Engineer: The target is a DJ-1/PfpI family protein from Bacillaceae.

Target sequence: MKAGIFLYHHFSEYELSVVLSVLKQGKQDIETIGLSGDPVVGEAGLKCIPTKTIDQINVDELNCLILPGCDDIGHLKEEAQLFKFIGQVVERNAMVAAISSAPFLLAKAGSLKSQRYTVGFTKEQRDFIGVFNETNYIDAPLVKEGRILTAKGPYFIDFGIQLGKMLELDFDSNWYR

Starting minibinder: GLLTRRERKTSLFMIEVITKTISDLENSGDDDDEARDRLARARAFRAELQEAVQESDAEEAAAQ

None of these binders has been made or tested, so all structures and binding effects are predictions.

Round 1 changes Glu16 to Asn in the binder's first helix and Phe45 to Arg in its second. Glu16 forms a salt bridge with target Lys77, and Phe45 rests against target Glu124 and Phe128. Weaker or stronger?

Analyst: Weaker, by prediction, so the start remains the parent. The variant has no reliable placement on the target. Losing either the charge pair or the aromatic packing could be responsible.

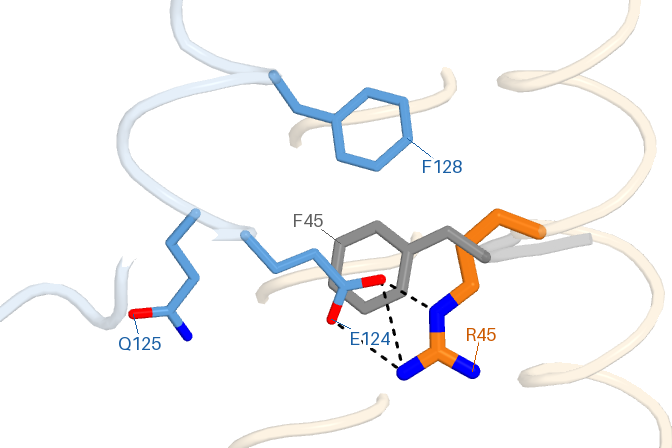
Phe45 to Arg near target Glu124, Gln125 and Phe128, with the old side chain gray, the new one orange and target residues blue. These views use one predicted model apiece and draw its polar contacts as dashes; the description keeps to bonds found in a majority of the models.

Engineer: Round 2 pairs Phe45 to Tyr with Glu51 to Gln, also in helix 2, where Glu51 makes no lasting target contact. What happens to binding?

Analyst: It is predicted to go up, and this becomes the parent. Tyr45 keeps the packing against target Glu124 and Phe128, while Gln51 stays off the interface. A ring with a hydroxyl may suit this partly polar patch, though removing a negative charge could also contribute.

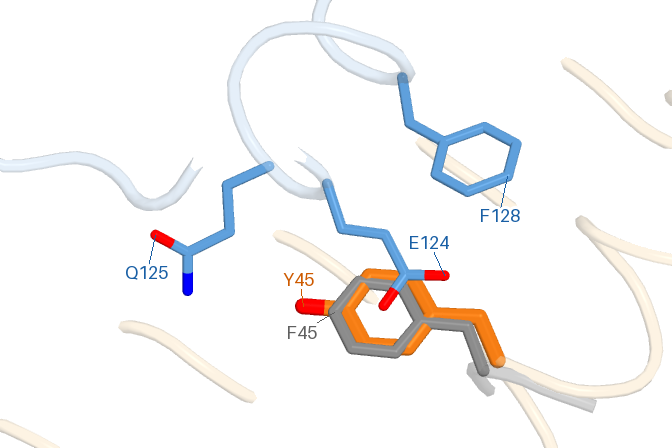
Phe45 to Tyr beside target Glu124, Gln125 and Phe128.

Engineer: In helix 1, Phe13 nestles against target Ile73, Gly74, Phe121 and Ile129. Which direction does binding move with Phe13 to Ile?

Analyst: Sharply downward in the prediction, and no dependable bound arrangement emerges. Isoleucine is still hydrophobic, but its smaller, branched shape probably cannot fill the space the ring covers.

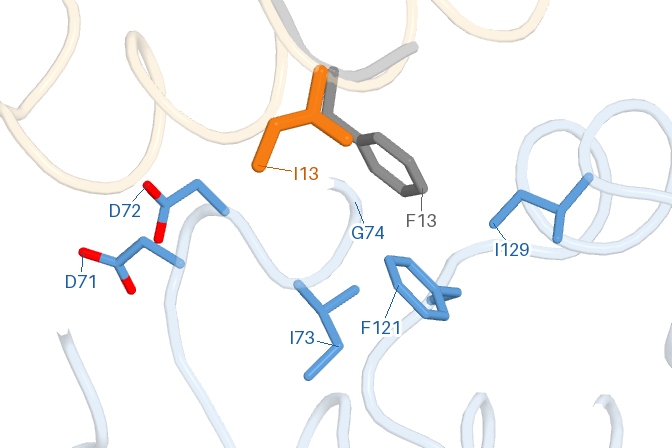
Phe13 to Ile, laid onto the parent's pose, with target Ile73, Gly74, Phe121 and Ile129.

Engineer: One turn along, Val17 touches target Phe128 and Ile129. Is Val17 to Ile a good or bad idea for binding?

Analyst: Neither, really. Predicted binding holds about steady, and the parent keeps valine. Ile17 only grazes those residues, so its extra carbon seems to add nothing useful.

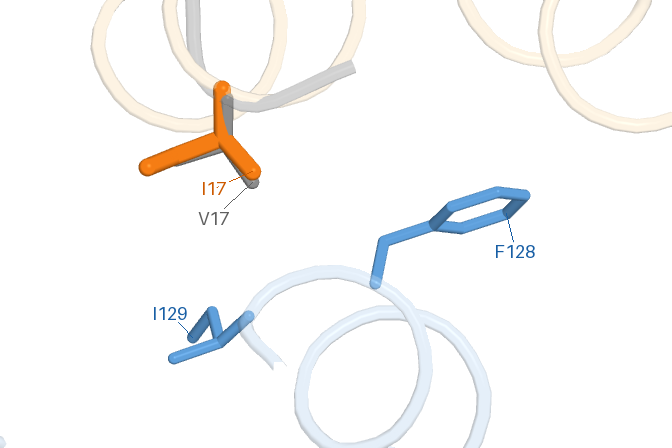
Val17 to Ile beside target Phe128 and Ile129.

Engineer: Round 5 combines Val17 to Leu with Met14 to Tyr. The binder's Met14 lies against target Gln125 and Ile129. Assess whether the pair damages binding.

Analyst: It does; predicted binding suffers badly. The variant cannot be placed with confidence. Both side chains grow near target Ile129, so crowding is plausible.

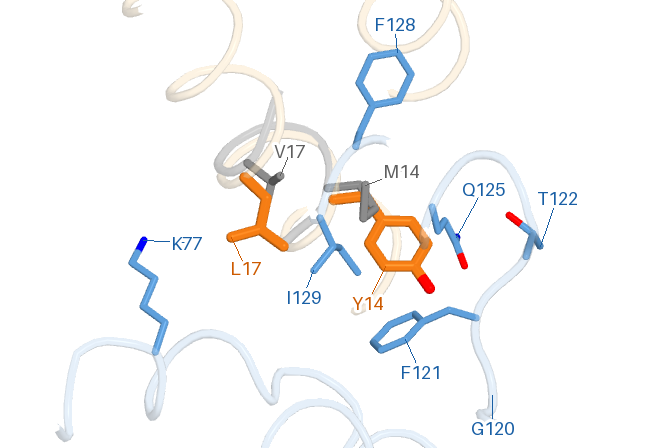
Met14 to Tyr and Val17 to Leu, laid onto the parent's pose, near target Phe121, Gln125, Phe128 and Ile129.

Engineer: Classify Val17 to Leu alone, at that same Phe128 and Ile129 patch of the target: affinity-enhancing, affinity-reducing or neutral?

Analyst: Affinity-reducing, as modelled, and the pose is again uncertain. Leucine branches farther from the backbone than valine or isoleucine, which may fit poorly here. The larger drop in round 5 suggests Met14 to Tyr adds harm of its own.

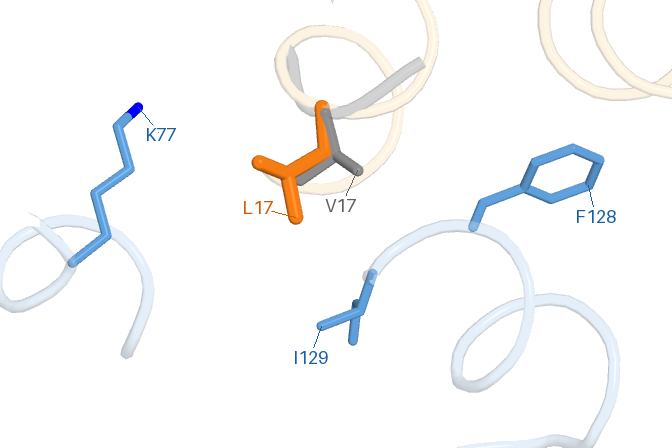
Val17 to Leu with target Lys77, Phe128 and Ile129.

Engineer: Round 7 changes Glu16 to Tyr, replacing the salt-bridge partner of target Lys77. Is the binder weaker or stronger?

Analyst: It is expected to be weaker. Tyr16 leans against the lysine, but a neutral ring probably cannot make up for the lost charge attraction.

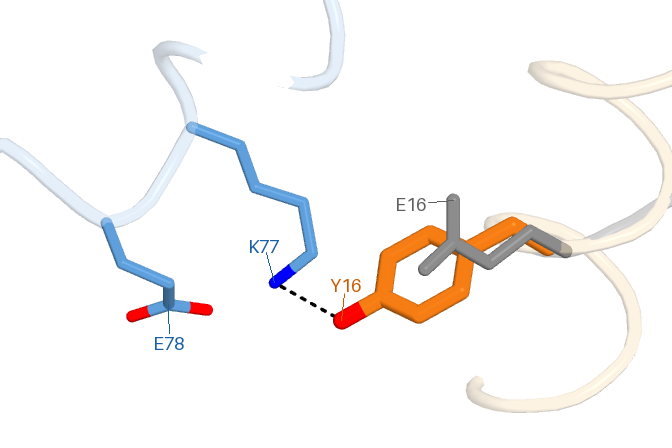
Glu16 to Tyr near target Lys77 and Glu78.

Engineer: Round 8 makes two helix 1 mutations, Lys9 to Gln and Thr21 to Val. Lys9 sits against target Asp71, and Thr21 just brushes target Phe128. What happens to binding?

Analyst: Predicted binding goes up substantially, and both mutations enter the parent. Gln9 still meets Asp71, while Val21 now packs against Phe128. Swapping threonine's hydroxyl for a methyl plausibly suits that ring, although this round cannot divide the credit.

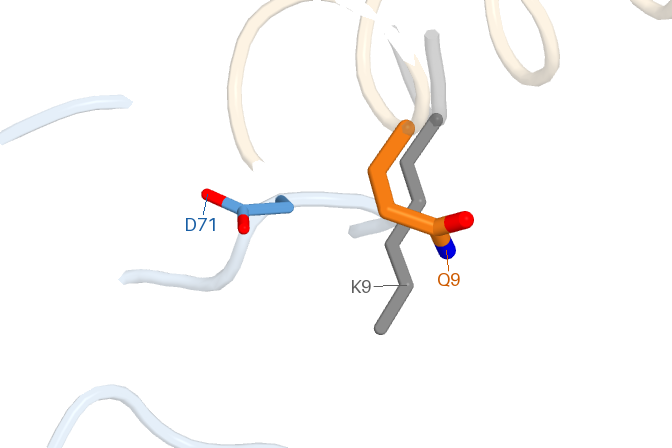
Lys9 to Gln beside target Asp71.

Engineer: Round 9 brings Arg6 to Pro and Arg41 to Met. Arg6, in helix 1, forms salt bridges with target Glu43 and Asp71. Arg41, in helix 2, skims target Asp127 and Phe128. Which way does binding move?

Analyst: Steeply downward, by prediction. Pro6 touches Asp71 but loses both bridges, and Met41 only grazes Phe128. Binder Thr10 gains a hydrogen bond to the Asp71 backbone, apparently too little compensation. The pair removes positive charges near acidic target residues, and proline may also disturb the helix.

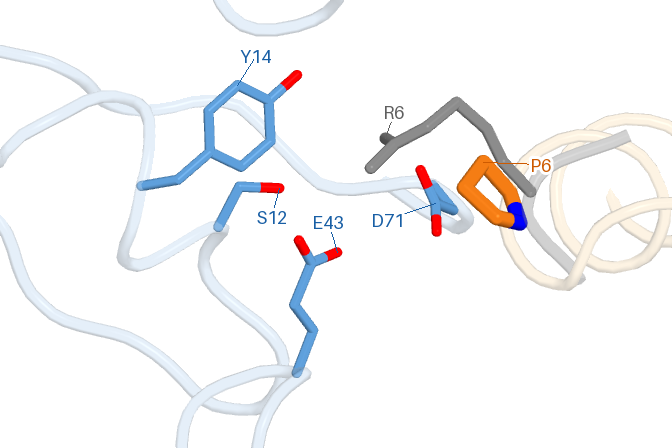
Arg6 to Pro among target Ser12, Tyr14, Glu43 and Asp71.

Engineer: Round 10 has Met14 to Gln, at the contact with target Gln125 and Ile129, and Arg41 to Trp, at the light contact with target Asp127 and Phe128. Good idea or bad?

Analyst: Bad idea; computed binding drops a long way. The binder shifts, bringing Gln14 to target Pro141 and Leu142, and Trp41 to target Arg116, Ile138, Val143 and Glu145. Each also hydrogen-bonds to the target's backbone. Meanwhile, binder Arg6, Val17 and Arg38 lose their respective contacts with Asp71, Ile129 and Asp127. The new contacts seem a poor trade for the original fit.

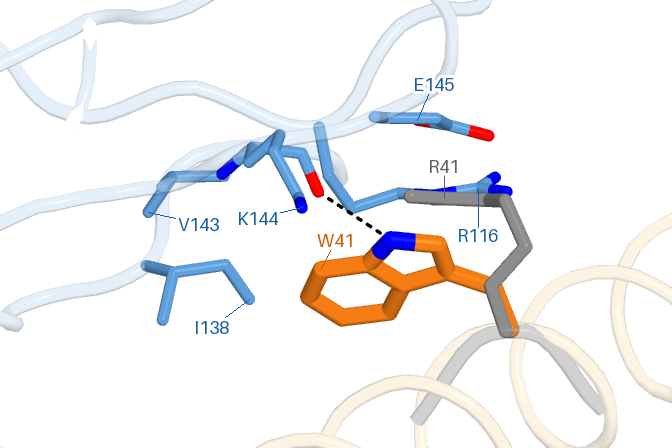
Arg41 to Trp, with the old binder laid onto the new pose, near target Arg116, Ile138, Val143, Lys144 and Glu145.

Engineer: Round 11 combines Gln9 to Lys with Val17 to Ile. Gln9 touches target Asp71, and Val17 touches target Phe128 and Ile129. Does this damage binding?

Analyst: It does; modelled binding suffers. Both positions keep their partners, so the contacts don't explain it. Ile17 is roughly neutral in round 4, which hints that glutamine is preferable at position 9, though the parent has since changed.

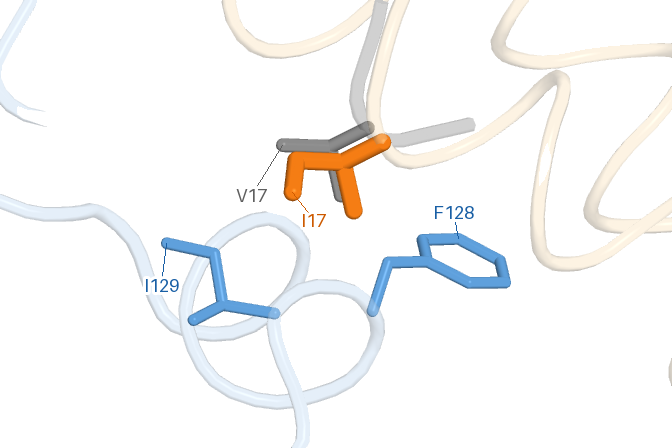
Val17 to Ile next to target Phe128 and Ile129.

Engineer: In this parent, Thr10 lightly touches target Asp71 and Gln125, and Glu16 only just reaches target Lys77. How would you classify Thr10 to Trp with Glu16 to Asp?

Analyst: Strongly affinity-reducing in the prediction. Yet Trp10 hydrogen-bonds to Asp71 and presses against it and target Ser101, Gly120 and Phe121, while Asp16 forms a salt bridge with Lys77. These contacts don't account for the loss. Tryptophan's bulk or aspartate's poor helix-forming tendency might.

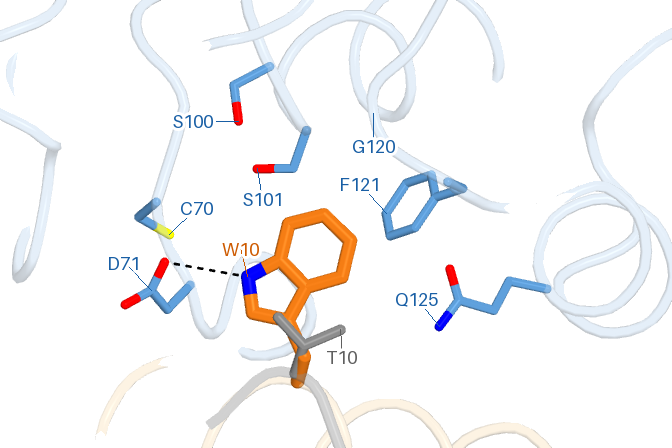
Thr10 to Trp among target Asp71, Ser101, Gly120, Phe121 and Gln125.

Engineer: Ile18, in helix 1, rests on target Phe128. Weaker or stronger with Ile18 to Leu?

Analyst: Stronger, as predicted, and this becomes the parent. Leu18 meets the same ring, so the reason is uncertain. Leucine may fit it more comfortably, and it generally favors helices more than isoleucine does.

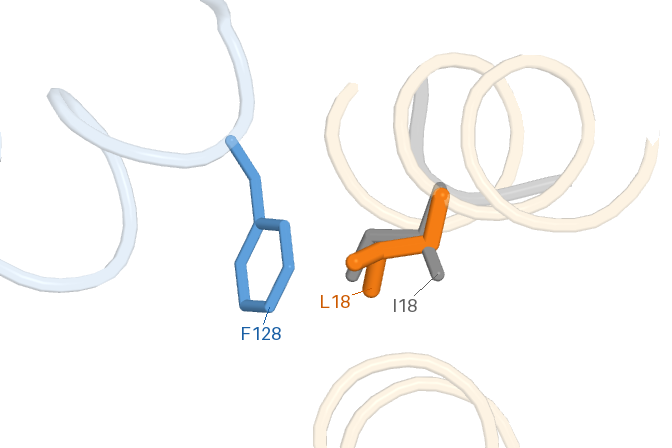
Ile18 to Leu beside target Phe128.

Engineer: Round 14 pairs Arg5 to Asn with Thr10 to Gln. Early in helix 1, Arg5 forms a salt bridge with target Asp71, while Thr10 brushes that residue and target Gln125. What happens to binding?

Analyst: It is expected to stay about level, so the parent stands. Asn5 has no steady contact, while Gln10 settles against Asp71. The loss and gain may cancel, or both may matter little.

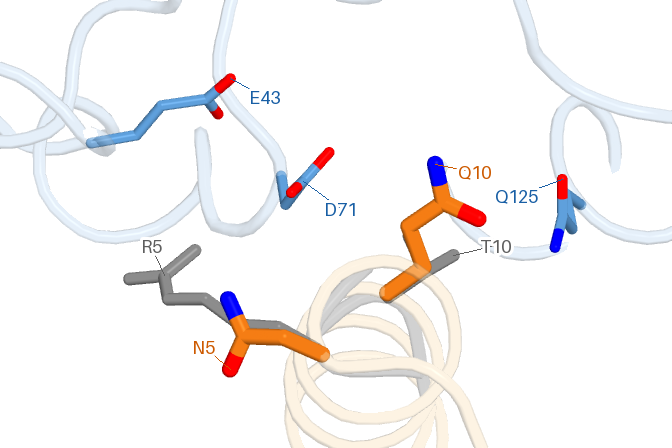
Thr10 to Gln and Arg5 to Asn near target Glu43, Asp71 and Gln125.

Engineer: Round 15 makes Val21 to Gly and Tyr45 to Leu. Both old residues contact target Phe128, and Tyr45 also touches target Glu124 and hydrogen-bonds to target Gln125. Which direction does binding move?

Analyst: Far downward, as computed. Gly21 loses its contact, and Leu45 keeps the packing without the hydrogen bond. Binder Arg41 gains a salt bridge with target Asp127, but that seems insufficient. Thinner cover over Phe128, the missing hydrogen bond and glycine's flexibility could all contribute.

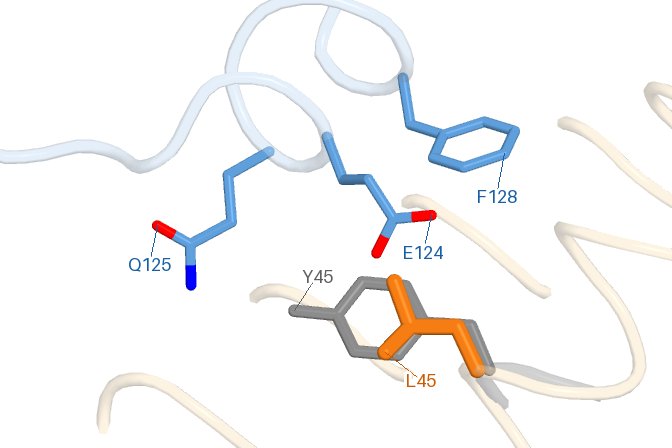
Tyr45 to Leu beside target Glu124, Gln125 and Phe128.

Engineer: Which design ranks best overall?

Analyst: The round 13 variant, carrying Lys9 to Gln, Ile18 to Leu, Thr21 to Val, Phe45 to Tyr and Glu51 to Gln. Its predicted binding is far better than the start's, and its interface is modelled with confidence.

Its sequence: GLLTRRERQTSLFMIEVLTKVISDLENSGDDDDEARDRLARARAYRAELQQAVQESDAEEAAAQ

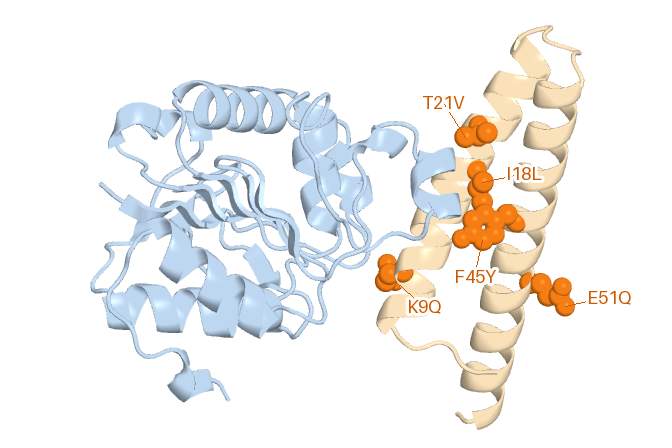
The final complex, with the target pale blue, the binder pale orange and side chains that differ from the start as orange spheres.

Engineer: What does this target want from a binder?

Analyst: The predictions favor closely fitted hydrophobic side chains. Binder Phe13 puts a ring against target Ile73, Gly74, Phe121 and Ile129, with flexible Met14 alongside. Val17, Leu18, Val21, Ala42 and Tyr45 gather around target Phe128, and the tyrosine also hydrogen-bonds to target Gln125.

Around that core, they favor complementary polar residues: Arg6 and Gln9 near target Asp71, Glu16 opposite target Lys77, and Arg38 opposite target Asp127, although position 38 is never varied. Arg5 appears replaceable, at least alongside Gln10.

They disfavor Ile at 13, Tyr at 16 and Leu at 17. With less certainty, since these mutations come in pairs, they also argue against Pro at 6, Trp at 10 or 41, Tyr or Gln at 14, Gly at 21 and losing the aromatic ring at 45.